# Mutating an antibody Fv against a Streptomyces WXG100 protein

Target sequence: MGAFSKFLGTPEERAEHVADRMDDAVDSLKHGDRPAAEATWRDINYDFDADERAGGRSIFARRHGI

Starting Fv: VH: QVQLVQSGAEVKKPGSSVKVSCKASGYTFTSASINWVRQAPGQGLEWMGRIDPSDGWTDYNGKFKGRVTITADKSTSTAYMELSSLRSEDTAVYYCARGIMRDEPIAYWGQGTLVTVSS VL: DIVMTQTPLSLPVTPGEPASISCRSSKSLDDVFLPADIYWYLQKPGQSPQLLIYQISNRASGVPDRFSGSGSGTDFTLKISRVEAEDVGVYYCAQRSFLSATFGGGTKVEIK

The two are predicted to dock like this:
Amino acid sequence: MGAFSKFLGTPEERAEHVADRMDDAVDSLKHGDRPAAEATWRDINYDFDADERAGGRSIFARRHGI
Amino acid sequence: QVQLVQSGAEVKKPGSSVKVSCKASGYTFTSASINWVRQAPGQGLEWMGRIDPSDGWTDYNGKFKGRVTITADKSTSTAYMELSSLRSEDTAVYYCARGIMRDEPIAYWGQGTLVTVSS
Amino acid sequence: DIVMTQTPLSLPVTPGEPASISCRSSKSLDDVFLPADIYWYLQKPGQSPQLLIYQISNRASGVPDRFSGSGSGTDFTLKISRVEAEDVGVYYCAQRSFLSATFGGGTKVEIK
Repeated sequence: MGAFSKFLGTPEERAEHVADRMDDAVDSLKHGDRPAAEATWRDINYDFDADERAGGRSIFARRHGI
Repeated sequence: QVQLVQSGAEVKKPGSSVKVSCKASGYTFTSASINWVRQAPGQGLEWMGRIDPSDGWTDYNGKFKGRVTITADKSTSTAYMELSSLRSEDTAVYYCARGIMRDEPIAYWGQGTLVTVSS
Repeated sequence: DIVMTQTPLSLPVTPGEPASISCRSSKSLDDVFLPADIYWYLQKPGQSPQLLIYQISNRASGVPDRFSGSGSGTDFTLKISRVEAEDVGVYYCAQRSFLSATFGGGTKVEIK
């Protein structure tokens, strides 16, 4: 890990991670686990800033044709 | 070129059902959701539901849940919307629409299908 | 249960002048369970709707740069910097999420 172990990635990589977390929430919904999906959404709002969430929403929307 | 081509206009009696088709071409059918939106005469747009064609997962506007069934046939790249227990208030143009994709910031809409419900 | 309130209902415009359409959501985009964003559509007479703006401020392919979107929280705006005759029709905002979409009531733009 070294001196860069805290580096979370580029803005693009962080936005991709947000979209992946949004996909996790969708997967929970598809398996009938709405509480898990809601928890994941709250975590996204807690763990990421507005710009990262906006980037993640854009990636997520394109993945799902929204 | 991406196209969404819908089935033709229909005239239905109250209490019956209608099934509108939406054939997609020019892209990978399973890579984007298909949405259904209706517009009553002189009125605005109303979202009815969506399907993810890759796995058939659907979600519906609660106003229509129980009367709307959306399906997809991957072998023909065709989505369907069936609305049951038709009433005169269901007279509208019904659209299918594909949203944007990662590599295409363009949305596509079908030409619309007029469904008229009358005695 | 998101409500999108669009104003004005009717917008007569003079060609070459700017126009502005407002859209207000009943919930902030950050408060919606699944990610939500704001889209703008134009429906020209006798046509299917066409996408103008996606995700608040991004122009769809082929949309002229006289169209711009902005906003945050609950308040969003579509601006046309110089209205042209081909811009007539009904403009709709929409709040779209993975689970649902809700359209505004529409704004009819017409040449006065």

The target is a WXG100 family type VII secretion target from an unclassified Streptomyces, possibly a single domain of it. Binder residues carry H: or L: for the heavy or light chain, and unprefixed residues belong to the target. Numbering is sequential along each chain.

The site is mostly helical. At the start, the light chain covers nonpolar side chains including Leu29, Trp41, Phe60 and Ile66, and pairs acidic residues with Arg53 and Arg57. The heavy chain meets Lys30 and Arg62. Every structure and effect reported here is computed rather than measured.

## 1. H:p.Ala32Trp and H:p.Asp55Leu

Once H:p.Ala32Trp and H:p.Asp55Leu are made, the predicted interaction is undermined. In the parent sequence, meaning the best design so far, H:Ala32 in CDR-H1 grazes Gly65 and H:Asp55 in CDR-H2 forms a salt bridge with Lys30. The variant cannot be placed reliably. Lost charge pairing or crowding by tryptophan could be responsible, and neither mutation is kept.

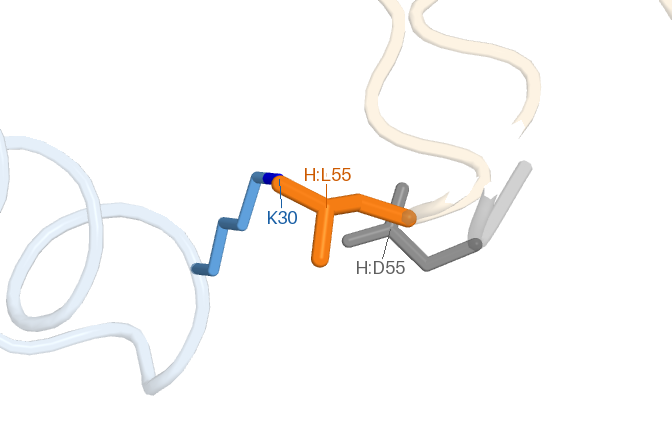
H:p.Asp55Leu near Lys30, overlaid on the parent pose, with the old side chain gray, the new one orange and the target blue. Throughout, dashed lines are the polar contacts of just the one model drawn; only those that persist from model to model count as bonds in the text.

## 2. L:p.Pro35Ser

The binder with L:p.Pro35Ser is predicted to bind more avidly than the parent sequence. L:Pro35 in CDR-L1 rests against Met22, Trp41, Arg57 and Phe60, whereas serine keeps only Trp41 and Arg57. Neighboring L:Leu34 also leaves Leu29. These losses do not explain the gain, though removing proline's backbone constraint may let the loop settle better. The mutation is carried forward.

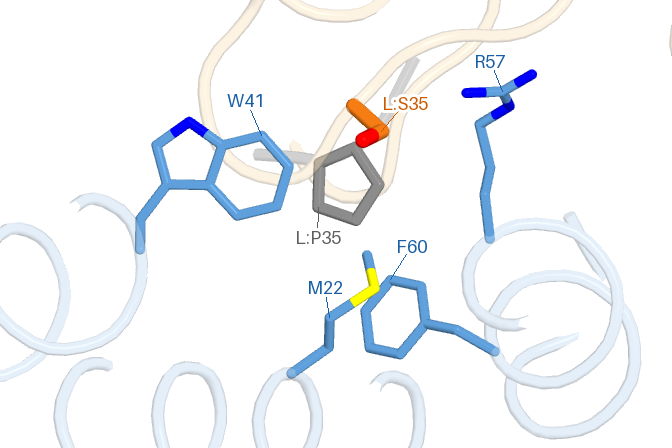
L:p.Pro35Ser with Met22, Trp41, Arg57 and Phe60.

## 3. L:p.Asp30Arg and L:p.Phe33Tyr

The variant with L:p.Asp30Arg and L:p.Phe33Tyr is expected to bind far less avidly. In the parent's CDR-L1, L:Asp30 pairs with Arg57, and L:Phe33 nestles among Leu29, Arg34, Ala37, Glu38 and Trp41. No dependable pose emerges for the variant. Arginine may repel Arg57, and tyrosine's hydroxyl may be costly to bury. Both are dropped.

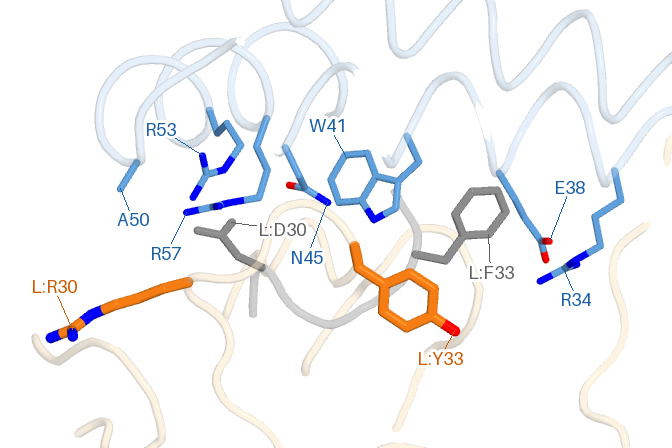
L:p.Asp30Arg and L:p.Phe33Tyr overlaid on the parent pose, near Arg34, Glu38, Trp41, Arg53 and Arg57.

## 4. L:p.Leu34Tyr

Incorporating L:p.Leu34Tyr is predicted to reduce affinity sharply. L:Leu34 lies against Met22 and Trp41, but tyrosine finds no lasting partner. L:Phe33 also loses Arg34, and L:Phe98 loses His64. The larger, more polar ring seems to fit this hydrophobic patch poorly, and leucine stays.

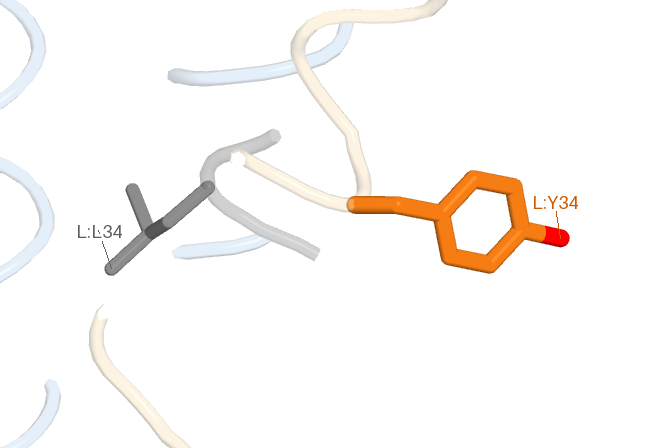
L:p.Leu34Tyr with the parent overlaid on the new pose and no target residue near enough to draw.

## 5. H:p.Trp57Phe and L:p.Leu34Gly

The binder is changed by H:p.Trp57Phe and L:p.Leu34Gly, and modelled binding is impaired. H:Phe57 in CDR-H2 leans on Lys30 as tryptophan does, while L:Gly34 gives up leucine's packing and only brushes Trp41 and Phe60. Elsewhere, H:Arg102 trades a backbone hydrogen bond with Arg62 for packing, and L:Asp30 gains a backbone hydrogen bond with Asn45. The missing leucine is a plausible cause, but is not tested separately. The parent sequence stands.

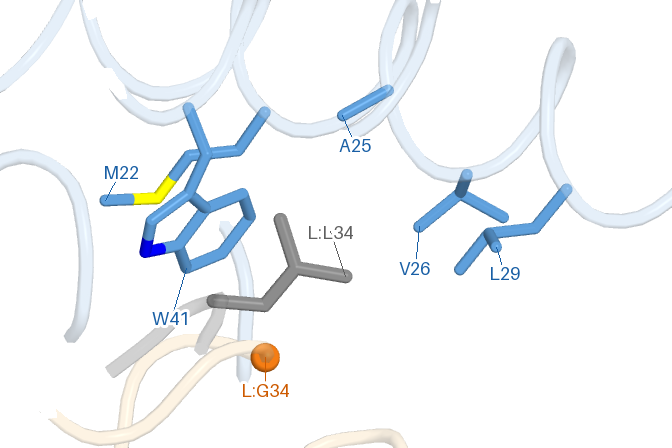
L:p.Leu34Gly with Met22, Ala25, Val26, Leu29 and Trp41.

## 6. L:p.Asp30Glu and L:p.Gln55Asn

With L:p.Asp30Glu and L:p.Gln55Asn introduced, predicted affinity rises greatly. Where the parent's L:Asp30 pairs only with Arg57, glutamate bridges Arg53 and Arg57 and adds a backbone hydrogen bond with Asn45. In CDR-L2, the shorter L:Asn55 touches Ser58 without glutamine's hydrogen bond.

Farther off, L:Asp37 gains a salt bridge with Arg62, L:Ala36 meets Phe60, and the backbones of H:Ser33 and Gly65 form a hydrogen bond. H:Arg102 loses its backbone bond with Arg62, L:Ser35 leaves Arg57, and L:Tyr39 stops packing against Ile66. Glutamate's longer reach may suit the arginines, but neither mutation can be credited alone. Both are carried forward.

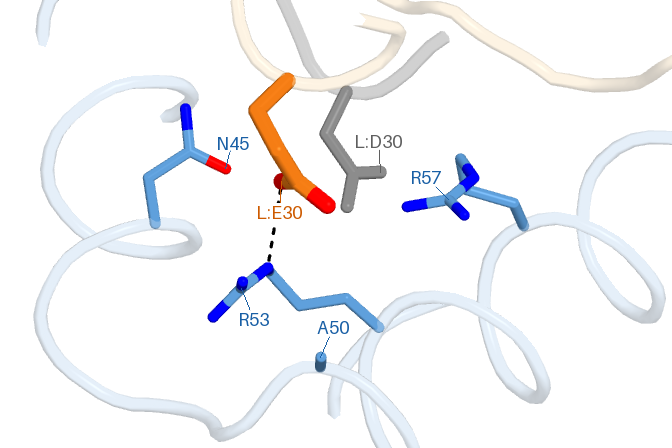
L:p.Asp30Glu with Asn45, Ala50, Arg53 and Arg57.

## 7. H:p.Ile100Leu and L:p.Tyr39Phe

Once H:p.Ile100Leu and L:p.Tyr39Phe are made, the computed interaction is severely undermined. H:Ile100 in CDR-H3 holds Arg62 through packing and a backbone hydrogen bond, while L:Tyr39 in CDR-L1 hydrogen-bonds to Arg62 and the Ile66 backbone. The variant's placement is uncertain. Loss of the tyrosine hydroxyl is a likely cost, although leucine's different branching may contribute. Neither is kept.

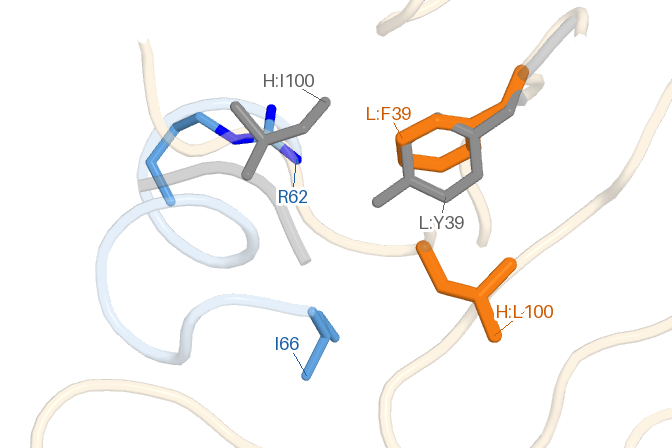
H:p.Ile100Leu and L:p.Tyr39Phe overlaid on the parent pose, with Arg62 and Ile66.

## 8. L:p.Phe98Ile

The binder with L:p.Phe98Ile is expected to bind less avidly than the parent sequence. L:Phe98 in CDR-L3 sits against Val26, Phe60 and His64. Isoleucine keeps these and adds Ile66, while H:Trp57 gains Val26 and L:Leu34 gains Ala25. However, the H:Ser33 bond to Gly65 and the L:Ala36 contact with Phe60 disappear. A flat ring may fit this partly aromatic patch better than a branched chain. Phenylalanine stays.

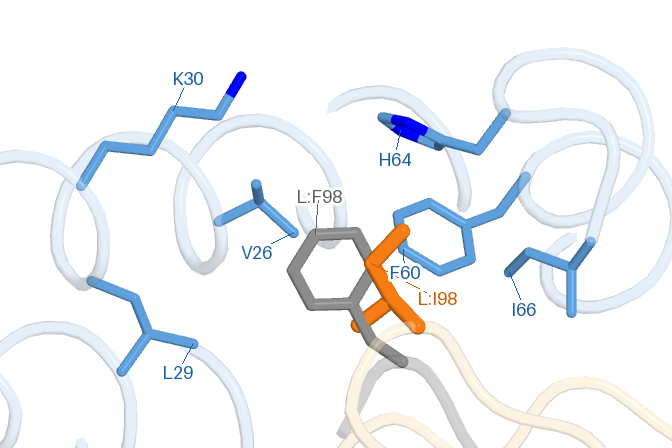
L:p.Phe98Ile with Val26, Leu29, Lys30, Phe60, His64 and Ile66.

## 9. H:p.Ile100Pro

The H:p.Ile100Pro variant is predicted to bind about as well as the parent sequence. Proline preserves the packing and backbone hydrogen bond with Arg62, suggesting that neither requires isoleucine. H:Arg102 gains a salt bridge with Glu16 and L:Tyr39 packs against Ile66, while H:Ser33 loses Gly65 and L:Leu34 loses Met22. These shifts may cancel out, and the parent is unchanged.

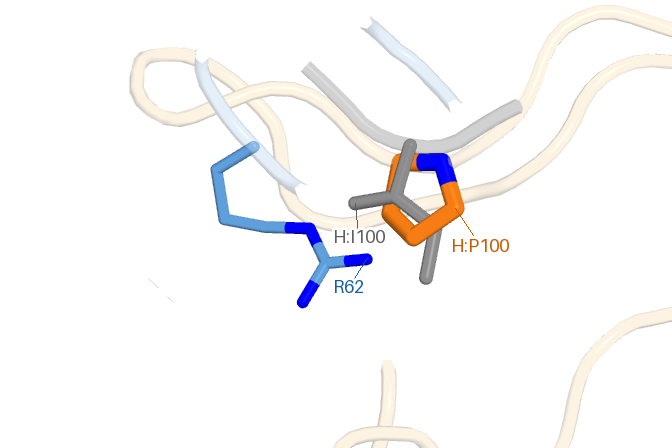
H:p.Ile100Pro beside Arg62.

## 10. H:p.Ile100Phe and L:p.Tyr39Asn

Incorporating H:p.Ile100Phe and L:p.Tyr39Asn is expected to reduce affinity greatly. H:Phe100 still touches Arg62 but lacks the backbone hydrogen bond. L:Asn39 only skims Ile66, without tyrosine's hydrogen bonds. The L:Asp37 salt bridge to Arg62 and the H:Ser33 bond to Gly65 also go. Disruption of the polar network around Arg62 probably underlies the drop, and both mutations are discarded.

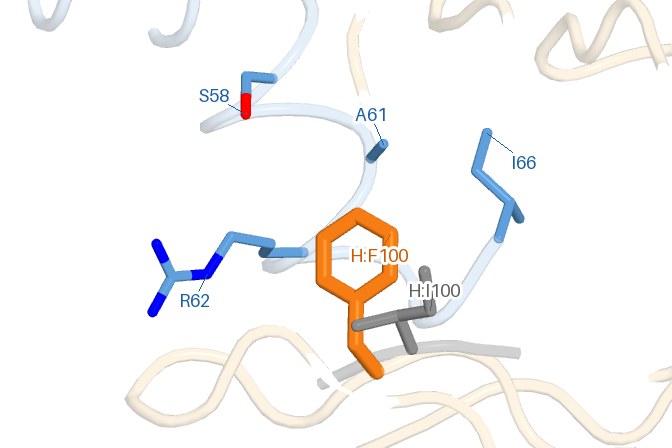
H:p.Ile100Phe with Ser58, Ala61, Arg62 and Ile66.

## 11. H:p.Asp55Glu and L:p.Ser97Asn

The binder is changed by H:p.Asp55Glu and L:p.Ser97Asn, and what follows is weaker predicted binding. H:Glu55 keeps the Lys30 salt bridge and adds packing there. L:Asn97 in CDR-L3, like serine, makes only marginal contact with Ile66. The contacts do not explain the decline, and the parent sequence stands.

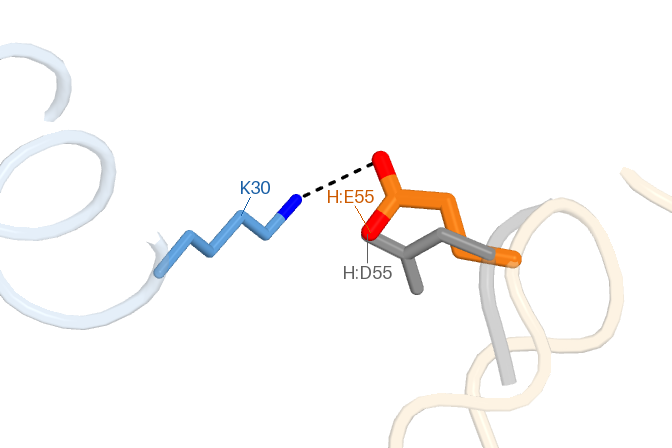
H:p.Asp55Glu beside Lys30.

## 12. L:p.Phe98Trp

With L:p.Phe98Trp introduced, computed affinity holds roughly steady. Tryptophan retains Val26, Phe60 and His64 and also reaches Ile66. Since isoleucine touches the same residues yet fares worse, aromatic shape seems to matter more than the added contact. The mutation is not adopted in this round.

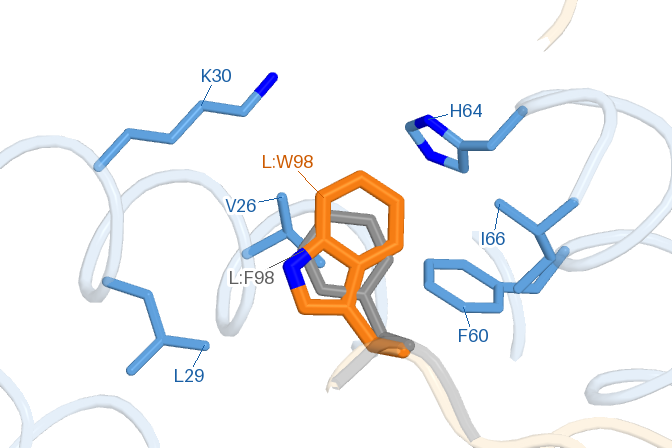
L:p.Phe98Trp with Val26, Leu29, Lys30, Phe60, His64 and Ile66.

## 13. H:p.Asp55Ser and H:p.Gly99Asp

Once H:p.Asp55Ser and H:p.Gly99Asp are made, the modelled interaction is much weaker. In the parent, H:Asp55 pairs with Lys30, and H:Gly99 in CDR-H3 hydrogen-bonds to Gly65, backbone to backbone. The variant yields no trustworthy complex. Serine cannot supply the charge, and a side chain at H:99 may obstruct the close backbone approach. Neither is retained.

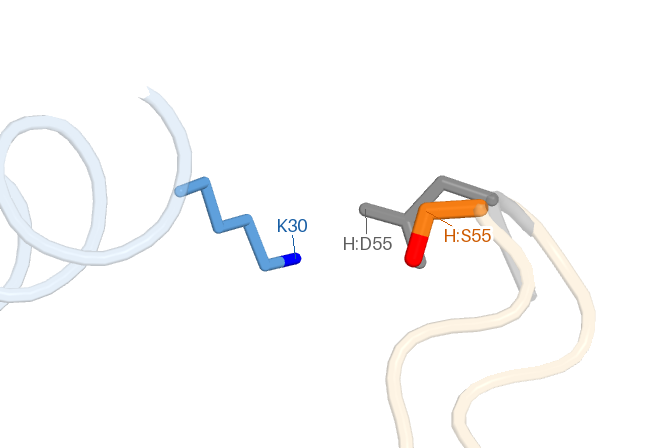
H:p.Asp55Ser overlaid on the parent pose beside Lys30.

## 14. L:p.Leu34Trp and L:p.Ser97Glu

The variant with L:p.Leu34Trp and L:p.Ser97Glu is predicted to bind far less avidly. The parent's L:Leu34 contacts Met22 and Trp41, and L:Ser97 lies at the edge of Ile66. The new contacts cannot be assigned with confidence. Excess bulk at L:34 would agree with round 4, though a charge near Ile66 could also hurt. Both are dropped.

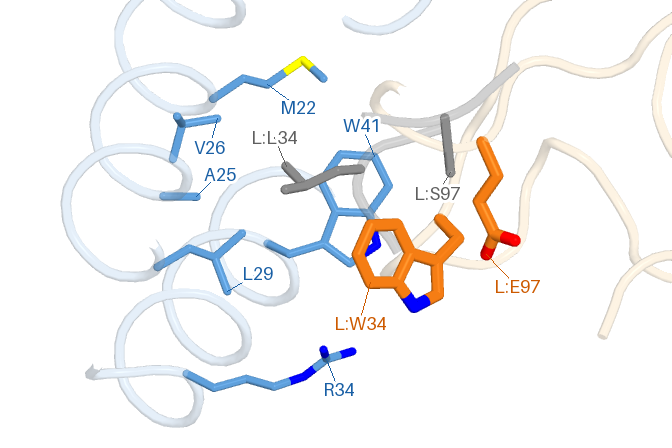
L:p.Leu34Trp and L:p.Ser97Glu overlaid on the parent pose, with Met22, Ala25, Val26, Leu29, Arg34 and Trp41.

## 15. H:p.Ile100Pro and L:p.Phe98Trp

Incorporating H:p.Ile100Pro and L:p.Phe98Trp together is predicted to boost affinity. H:Pro100 keeps the packing and backbone bond with Arg62, and L:Trp98 keeps Val26, Phe60 and His64. L:Tyr39 gains packing against Ile66, while H:Ser33 loses Gly65 and L:Leu34 loses Met22. Each mutation is about neutral alone, so the benefit appears to need both, although the contacts do not show why. Both are carried forward.

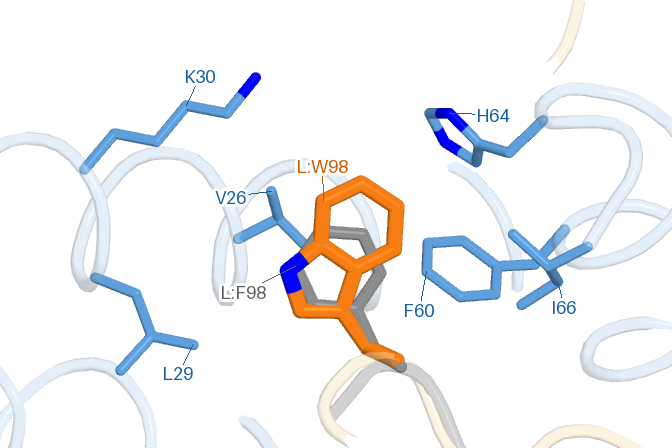
L:p.Phe98Trp in the double mutant, with Val26, Leu29, Lys30, Phe60, His64 and Ile66.

## The resulting design

Best sequence overall: VH: QVQLVQSGAEVKKPGSSVKVSCKASGYTFTSASINWVRQAPGQGLEWMGRIDPSDGWTDYNGKFKGRVTITADKSTSTAYMELSSLRSEDTAVYYCARGPMRDEPIAYWGQGTLVTVSS VL: DIVMTQTPLSLPVTPGEPASISCRSSKSLEDVFLSADIYWYLQKPGQSPQLLIYNISNRASGVPDRFSGSGSGTDFTLKISRVEAEDVGVYYCAQRSWLSATFGGGTKVEIK

This Fv carries H:p.Ile100Pro, L:p.Asp30Glu, L:p.Pro35Ser, L:p.Gln55Asn and L:p.Phe98Trp. Its interface is confidently modelled, and it is predicted to bind far better than the starting Fv.

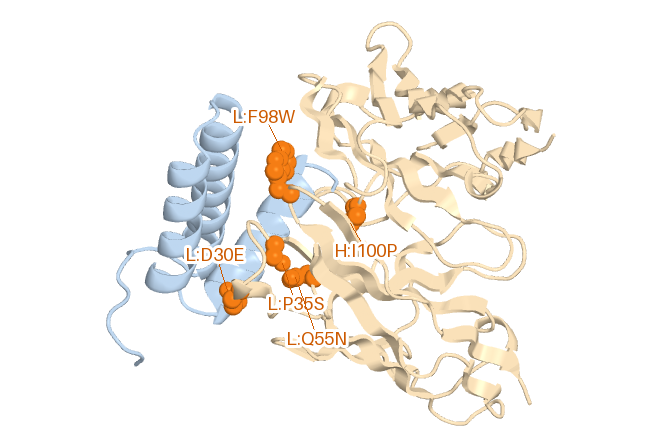
The final complex, with the target pale blue, the binder pale orange and the mutated side chains as orange spheres.

## What this target wants

The predictions favor a fitted hydrophobic center. It has phenylalanine at L:33 and leucine at L:34 against Trp41, and an aromatic residue at L:98 against Val26, Phe60 and His64. Tryptophan there helps when paired with proline at H:100, while L:35 does better with serine than proline.

Around this center, they favor acids facing the target's basic residues: aspartate at H:55 for Lys30, aspartate at L:37 for Arg62, and glutamate at L:30 for Arg53 and Arg57, the last introduced together with asparagine at L:55. Tyrosine at L:39 and glycine at H:99 supply hydrogen bonds to the target's C-terminal end.

The predictions disfavor tyrosine at L:34 and isoleucine at L:98. With less certainty, because the evidence comes from paired mutations, they also argue against glycine or tryptophan at L:34, a positive charge at L:30, a neutral residue at H:55, and replacing L:Tyr39 or H:Gly99.